# Mutations in a helical minibinder against methyl-accepting chemotaxis protein 2

The binder covers a long, helical surface of methyl-accepting chemotaxis protein 2 from Gammaproteobacteria, where aliphatic side chains and methionines are interspersed with polar and charged groups. It is a 68-residue minibinder whose two helices lie along this surface.

Target sequence: MALNAAIEAARAGDAGRGFSVVADEVRSLAANTQQSTERIQKTINTLQKVAREAVEDMRKSTQQAQAGVVDARENGESFEHVGAAIGTIADMNVQISSATEEQTAVANEINENVTMVARSVSEVVSGAEQSAMASQQLAELAQQLQSEAEKFKV

Starting binder sequence: NKIKKLIKEIQKLEAKRSKYFSDLEKAIKKGGIKGLIKIIKDQKKILAVTKQIIKKMRKLSKELKKLS

This is the structural model for those sequences.
Amino acid sequence: MALNAAIEAARAGDAGRGFSVVADEVRSLAANTQQSTERIQKTINTLQKVAREAVEDMRKSTQQAQAGVVDARENGESFEHVGAAIGTIADMNVQISSATEEQTAVANEINENVTMVARSVSEVVSGAEQSAMASQQLAELAQQLQSEAEKFKV
Amino acid sequence: NKIKKLIKEIQKLEAKRSKYFSDLEKAIKKGGIKGLIKIIKDQKKILAVTKQIIKKMRKLSKELKKLS
């Protein structure tokens, strides 16, 4: 009994240390996710600034081209291509932002699940400690009973 | 160990996404029409990898729930 309880207590301690490694890795993953989310948001802000500058550059180019009819037509076609590209970039920004928010929500869910597993592991460790104490008490009682039995052998 | 395998796969995808972000940042600095086309291409890669990361993270969440 005492040996079995000691083995289970050692395994409970090893399980707690093993889970701690996994929990640290999950925490690191959540931190990396948050860092990636911040980088995405910063990049989106930069893209919006670049898009506004591209529109202003096209406006200035149009003003210069309005001195010549042929040049104004070529600039109009270039504006349509750039405008379409900017529209596509803006649509992609919305989709990336939405996906990033979803990733953050899942990361939070994962953190909650790790906390629940940590609680379960703590309960197992506590139970193993209680079992070890009970086994030690039984071992001490058994030794006392054996000592009393020796008195009858003469 | 399924949980450690999922964590490793997610870490690899995060590294790939970080590379795509660096490519995107270079495309932003280049500018011009060719720069805009490259930005769109890099954005598509980032979105696709992000969706893959979310899928693997949901699997990880499910596996962790089995332990709780």
């Amino acid at each position: 009994m005492a040996l079995n309880a000691a083995i289970e207590a050692a395994r409970a301690g090893d399980a707690g240390r093993g889970f701690s490694v996994v929990a640290d890795e999950v925490r690191s993953l959540a931190a990396n996710t948050q860092q990636s989310t911040e980088r995405i948001q910063k990049t989106i802000n930069t893209l919006q600034k670049v898009a506004r500058e591209a529109v202003e550059d096209m406006r200035k180019s149009t003003q210069q081209a309005q001195a010549g009819v042929v040049d104004a037509r070529e600039n109009g076609e270039s504006f349509e291509h750039v405008g379409a590209a900017i529209g596509t970039i803006a649509d992609m920004n919305v989709q990336i932002s939405s996906a990033t928010e979803e990733q953050t929500a899942v990361a939070n869910e994962i953190n909650e699940n790790v906390t629940m597993v940590a609680r379960s592991v703590s309960e197992v460790v506590s139970g193993a400690e209680q079992s070890a104490m009970a086994s030690q008490q039984l071992a001490e009682l058994a030794q006392q009973l054996q000592s009393e039995a020796e008195k009858f052998k003469v | 160990n399924k949980i450690k395998k999922l964590i490793k796969e997610i870490q690899k995808l995060e590294a790939k996404r970080s590379k795509y972000f660096s490519d995107l940042e270079k495309a932003i600095k280049k500018g011009g029409i060719k720069g805009l086309i490259k930005i769109i291409k890099d954005q598509k890669k980032i979105l696709a990898v992000t969706k893959q990361i979310i899928k693997k993270m949901r699997k990880l969440s499910k596996e962790l729930k089995k332990l709780s």

All structures and effects on binding described here are computed predictions, not measurements. Each trial mutates the working design, meaning the best design so far, and is judged against it.

## Trial 1: p.Ile46Val

The mutation p.Ile46Val is expected to reduce affinity. Binder Ile46, in helix 2, only grazes target Ile96, yet with valine the binder cannot be placed confidently on the target. Valine is one carbon smaller, but so light a contact does not readily explain the outcome. Isoleucine is retained.

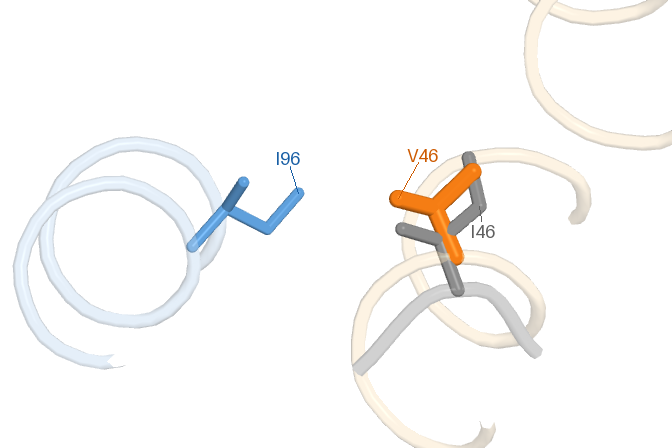
Binder mutation p.Ile46Val beside target Ile96, with the old side chain in gray, the new one in orange and the target residue in blue. Each close-up shows one of several predicted models, with close polar atoms joined by dashes; the text follows the consensus of the predictions, so the two can differ.

## Trial 2: p.Glu25Tyr + p.Gln43His

Together, p.Glu25Tyr + p.Gln43His are predicted to be deleterious. Binder Glu25, in helix 1, forms a salt bridge with target Arg39. Binder Gln43, in helix 2, lies against target Ile89, Met92 and Ile96, and hydrogen-bonds to target Asn93 and the Ile89 backbone.

The double mutant has no reliable binding geometry. Tyrosine removes a negative charge and histidine changes the reach of the hydrogen-bonding atoms, so either could be responsible. Neither is kept.

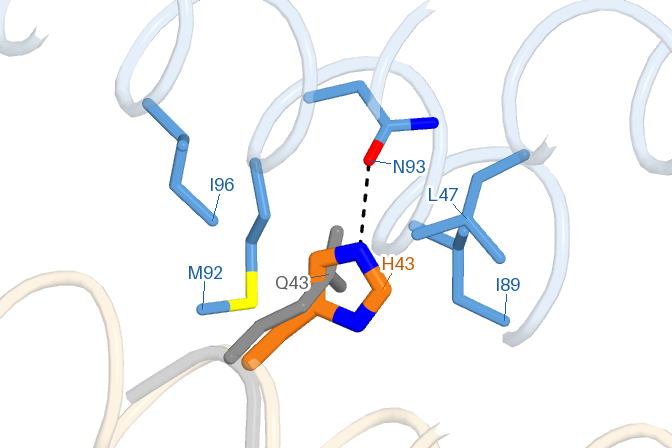
Binder mutation p.Gln43His with target Leu47, Ile89, Met92, Asn93 and Ile96.

## Trial 3: p.Arg58Ala

Truncating a helix 2 side chain with p.Arg58Ala is expected to hurt. Binder Arg58 rests on target Glu102 and Val106 and forms a salt bridge with that glutamate. Alanine has neither the reach nor the charge for these interactions, which may be why the modelled complex becomes uncertain. The working design is unchanged.

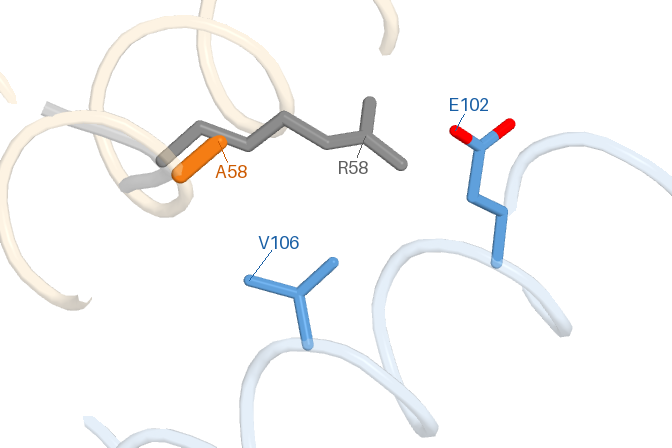
Binder mutation p.Arg58Ala opposite target Glu102 and Val106.

## Trial 4: p.Arg58Ile

At the same position, p.Arg58Ile is also expected to reduce affinity. Isoleucine could in principle offer target Val106 a nonpolar partner, but it cannot pair with target Glu102, and no dependable placement emerges. Taken with the alanine result, this suggests that arginine's charge or length matters more than hydrophobic bulk. Binder Arg58 stays.

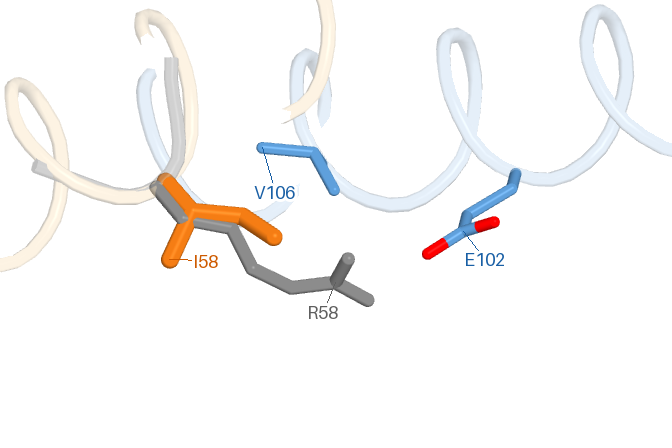
Binder mutation p.Arg58Ile opposite target Glu102 and Val106.

## Trial 5: p.Ser61Leu

The mutation p.Ser61Leu, late in helix 2, is predicted to be strongly deleterious. Binder Ser61 hydrogen-bonds to target Asn113 through both its side chain and its backbone. Leucine has no hydroxyl and is much larger, so it probably disrupts a close polar approach between the helices. The mutant's position on the target is unresolved, and serine is kept.

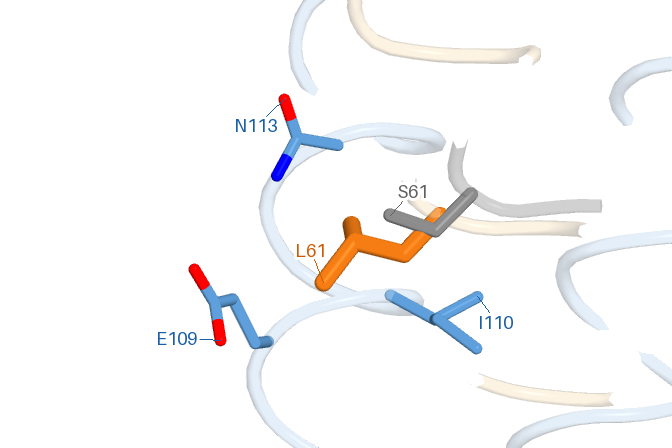
Binder mutation p.Ser61Leu near target Glu109, Ile110 and Asn113.

## Trial 6: p.Met57Leu + p.Leu67Gly

The pair p.Met57Leu + p.Leu67Gly is expected to reduce affinity sharply. In helix 2, binder Met57 nestles among target Gln103, Val106, Ala107 and Ile110, while binder Leu67 meets target Val117.

No trustworthy complex is obtained for the mutant. Branched leucine may fit poorly where flexible methionine sits, and glycine both removes a side chain and tends to loosen helices. This trial cannot separate the effects, and both mutations are dropped.

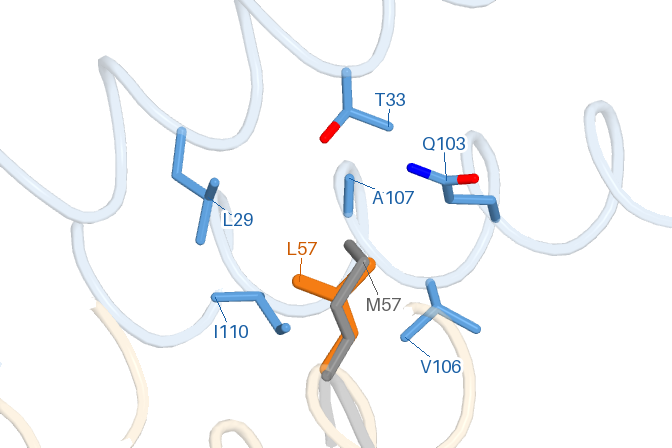
Binder mutation p.Met57Leu with target Leu29, Thr33, Gln103, Val106, Ala107 and Ile110.

## Trial 7: p.Ile54Val

The mutation p.Ile54Val is expected to enhance affinity. Binder Ile54, in helix 2, contacts target Ala99, Glu102 and Gln103. Valine keeps the glutamate and glutamine contacts but gives up the alanine, and binder Leu64 separately loses its contact with target Asn113.

These losses do not explain the improvement, although a smaller side chain might let the helices settle together more easily. Val54 enters the working design.

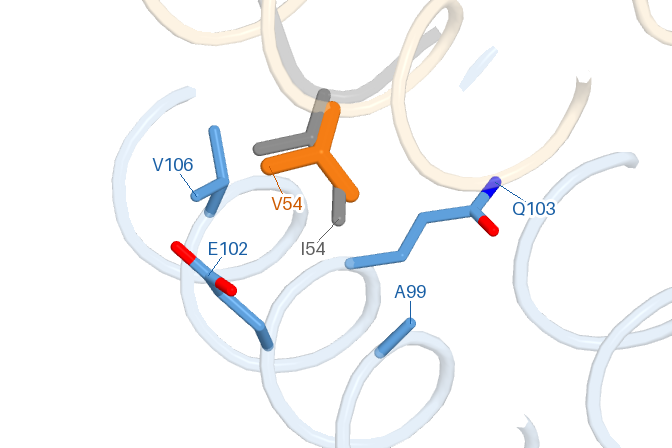
Binder mutation p.Ile54Val facing target Ala99, Glu102, Gln103 and Val106.

## Trial 8: p.Ser22Gln

In helix 1, p.Ser22Gln is predicted to be neutral. Binder Ser22 makes only glancing contact with target Arg39, and the longer glutamine finds no consistent partner on the target. The position appears peripheral, and the working design keeps serine.

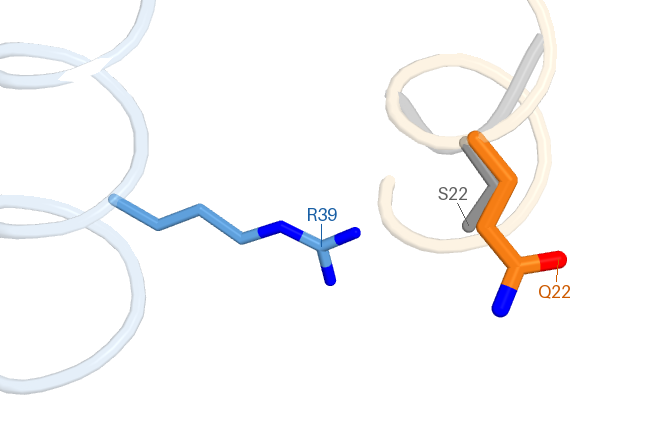
Binder mutation p.Ser22Gln near target Arg39.

## Trial 9: p.Ile3Ala + p.Leu60Ile

Combining p.Ile3Ala + p.Leu60Ile is expected to hurt. Binder Ile3, early in helix 1, brushes target Val22, whereas alanine makes no lasting contact. Binder residue 60, in helix 2, lies against target Ile110 as either leucine or isoleucine. Nearby, binder Leu64 exchanges its contact with target Val114 for one with Asn113.

The cost could come from that shift toward a polar neighbor or from trimming helix 1, but neither mutation is isolated. Both are discarded.

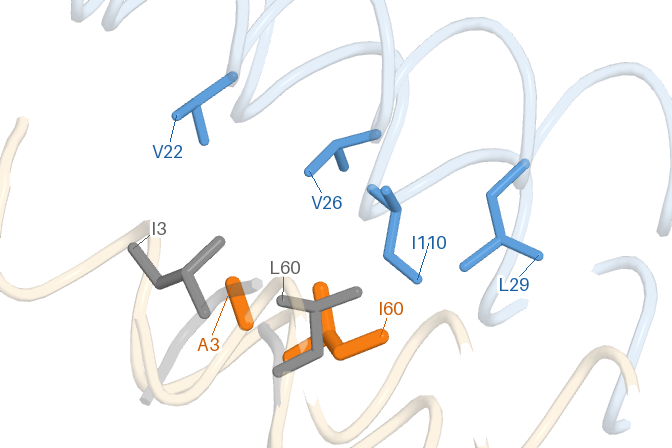
Binder mutations p.Ile3Ala + p.Leu60Ile with target Val22, Val26, Leu29 and Ile110.

## Trial 10: p.Arg17Leu

The helix 1 mutation p.Arg17Leu is expected to reduce affinity greatly. Binder Arg17 lies against target Ile40 and hydrogen-bonds to target Gln103, linking two helical stretches of the target. Leucine is shorter and its side chain cannot donate a hydrogen bond, which plausibly accounts for the lack of a well-defined complex. Arginine remains.

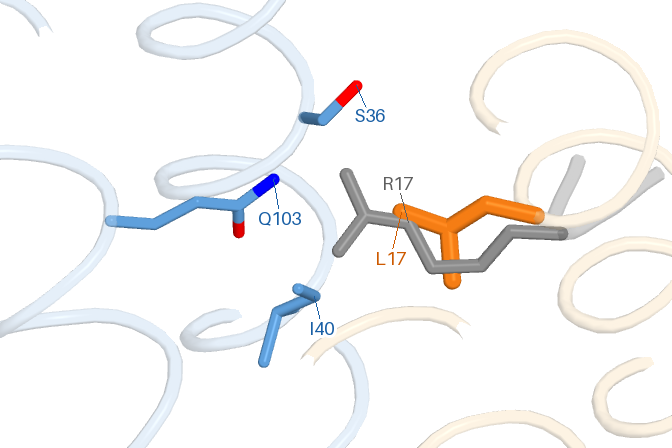
Binder mutation p.Arg17Leu among target Ser36, Ile40 and Gln103.

## Trial 11: p.Leu47Ile

Exchanging isomers with p.Leu47Ile is predicted to be highly deleterious. Binder Leu47, in helix 2, fits against target Met92, Gln95 and Ile96, and with isoleucine the binder's placement becomes unreliable. Size and hydrophobicity hardly change, so the likely cause is branching closer to the backbone, which alters shape and suits a helix less well. Leucine is retained.

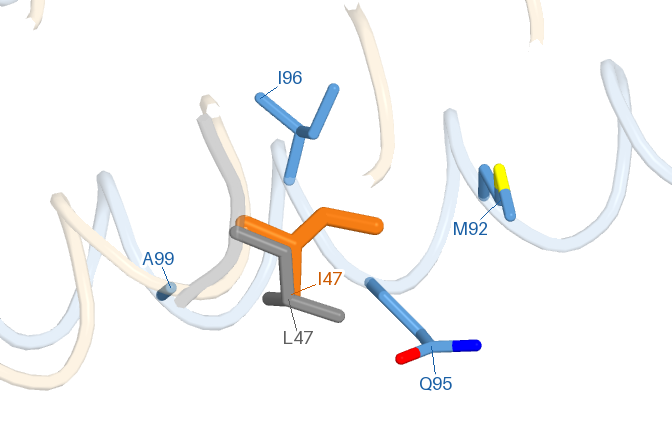
Binder mutation p.Leu47Ile with target Met92, Gln95, Ile96 and Ala99.

## Trial 12: p.Met57Leu

On its own, p.Met57Leu is expected to hurt severely. The fit of binder Met57 among target Gln103, Val106, Ala107 and Ile110 again gives way to an uncertain complex, suggesting that this site favors a long, unbranched side chain. The mutation could suffice to explain trial 6, though the effect of p.Leu67Gly remains unknown. Methionine stays.

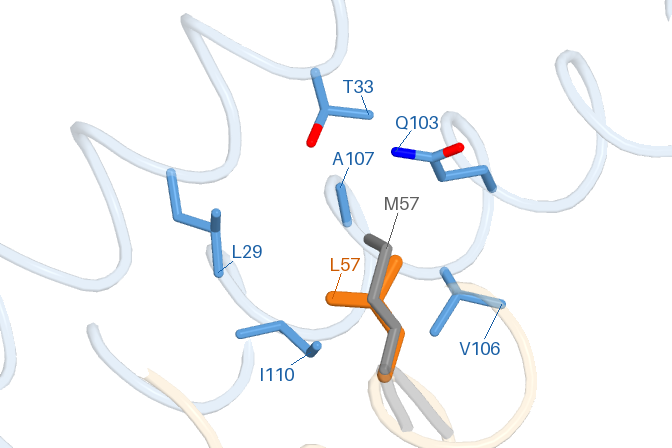
Binder mutation p.Met57Leu shown against target Leu29, Thr33, Gln103, Val106, Ala107 and Ile110.

## Trial 13: p.Ile40Phe

Introducing an aromatic ring with p.Ile40Phe is predicted to be strongly deleterious. Binder Ile40, in helix 2, sits against target Ala85, Thr88 and Ile89. A rigid phenyl ring may be too large for this patch, although there is no convincing model of the mutant complex in which to check for crowding. The mutation is not carried forward.

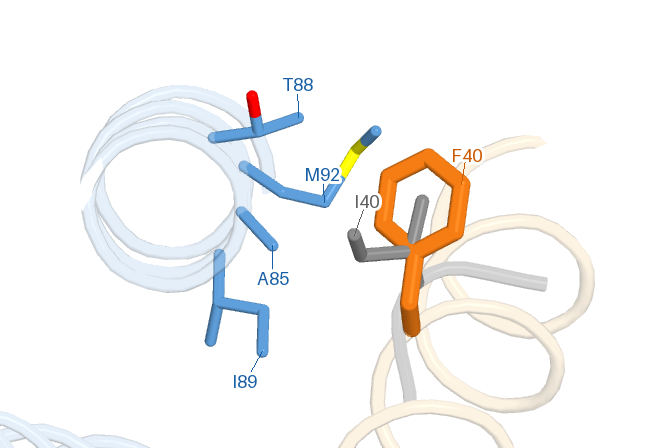
Binder mutation p.Ile40Phe beside target Ala85, Thr88, Ile89 and Met92.

## Trial 14: p.Glu25Asp + p.Ser68Phe

Together, p.Glu25Asp + p.Ser68Phe are predicted to be beneficial. Binder Glu25 forms a salt bridge with target Arg39, whereas the shorter aspartate only skims target Arg39 and Thr43 in this model. At the binder's C-terminus, Ser68 touches target Met116 and Val117, and phenylalanine keeps these partners while adding Asn113. Binder Leu64 and Lys65 also gain contact with target Asn113, and Lys65 forms a salt bridge with target Glu109.

Better coverage of the nonpolar patch by the ring is a plausible explanation, but neither mutation can be credited alone. Both join the working design.

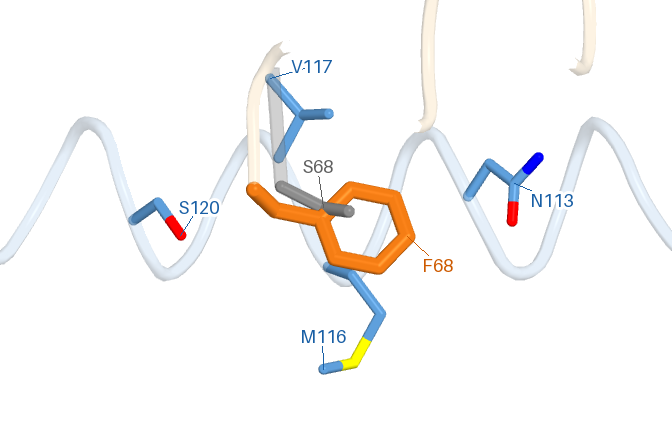
Binder mutation p.Ser68Phe with target Asn113, Met116, Val117 and Ser120.

## Trial 15: p.Gln43Trp

The helix 2 mutation p.Gln43Trp is expected to enhance affinity greatly. In the working design, binder Gln43 contacts target Leu47, Ile89, Met92 and Ile96, and hydrogen-bonds to target Asn93 and the Ile89 backbone. Tryptophan gives up the Ile89 interactions, keeps the others and reaches target Thr43. Its indole probably fills this largely nonpolar space more completely while still providing a hydrogen-bond donor. The smaller histidine of trial 2 would fill less of it, though that result is confounded by a second mutation.

Contacts also shift elsewhere. Binder Lys4 meets target Val22, binder Arg17 gains a hydrogen bond to target Ser36, and binder Glu14 gains one to target Asn32 while losing one to Thr33. Binder Ile7 parts from target Val26, and binder Leu47 from target Met92. Trp43 is carried forward.

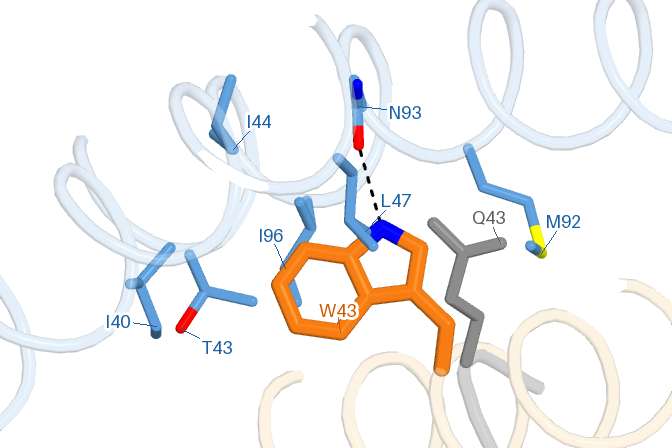
Binder mutation p.Gln43Trp among target Ile40, Thr43, Ile44, Leu47, Met92, Asn93 and Ile96.

## Trial 16: p.Ile40Val + p.Lys65Tyr

The combination p.Ile40Val + p.Lys65Tyr, both in helix 2, is predicted to be neutral. Binder Val40 keeps contact with target Ala85, Thr88 and Ile89 but not with Met92, which isoleucine reaches in the working design. Binder Tyr65 still lies against target Asn113 but lacks lysine's salt bridge to target Glu109. Binder Phe68 also loses contact with target Asn113 and Val117.

These interactions may be dispensable, or the mutations may have offsetting effects. The working design is unchanged.

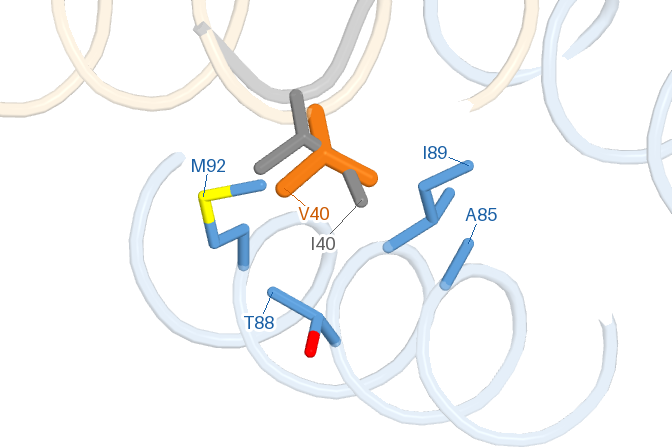
Binder mutation p.Ile40Val beside target Ala85, Thr88, Ile89 and Met92.

## The resulting design

The best design overall carries p.Glu25Asp + p.Gln43Trp + p.Ile54Val + p.Ser68Phe, a set expected to enhance affinity greatly relative to the start. Its interface is modelled with confidence. In this model binder Asp25 does form a salt bridge with target Arg39, so the shorter side chain appears able to preserve that pairing.

Final binder sequence: NKIKKLIKEIQKLEAKRSKYFSDLDKAIKKGGIKGLIKIIKDWKKILAVTKQIVKKMRKLSKELKKLF

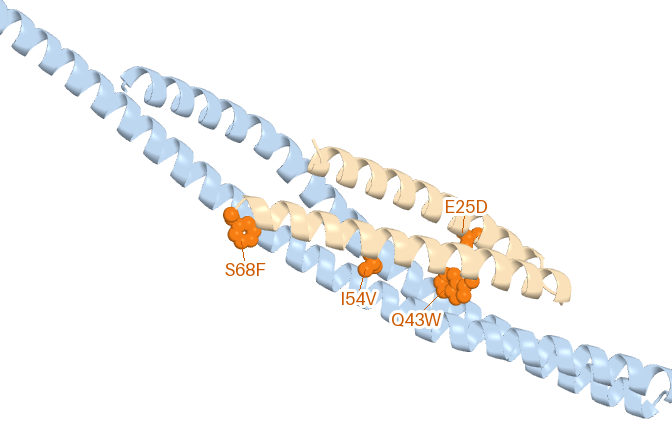
The whole final complex, with the target in pale blue, the binder in pale orange and the side chains that differ from the start as orange spheres.

## What this target wants from a binder

The predictions favor a closely fitted, mostly nonpolar face on binder helix 2. The clearest gain comes from tryptophan at binder position 43, which spans target Thr43, Leu47, Met92 and Ile96 while hydrogen-bonding to Asn93. Along the same binder face, they favor a compact aliphatic residue at 40, isoleucine at 46, leucine at 47, valine at 54 and methionine at 57. Binder Phe68, over target Met116 and Val117, is expected to help in combination with binder Asp25.

The favored polar partners are binder Arg17 for target Ser36 and Gln103, binder Arg58 for target Glu102, and the small binder Ser61 for target Asn113. The predictions argue against nonpolar replacements at these positions, and against phenylalanine at binder position 40. They also discourage the seemingly conservative p.Leu47Ile and p.Met57Leu, which suggests that side-chain shape matters on this surface even when hydrophobicity is preserved.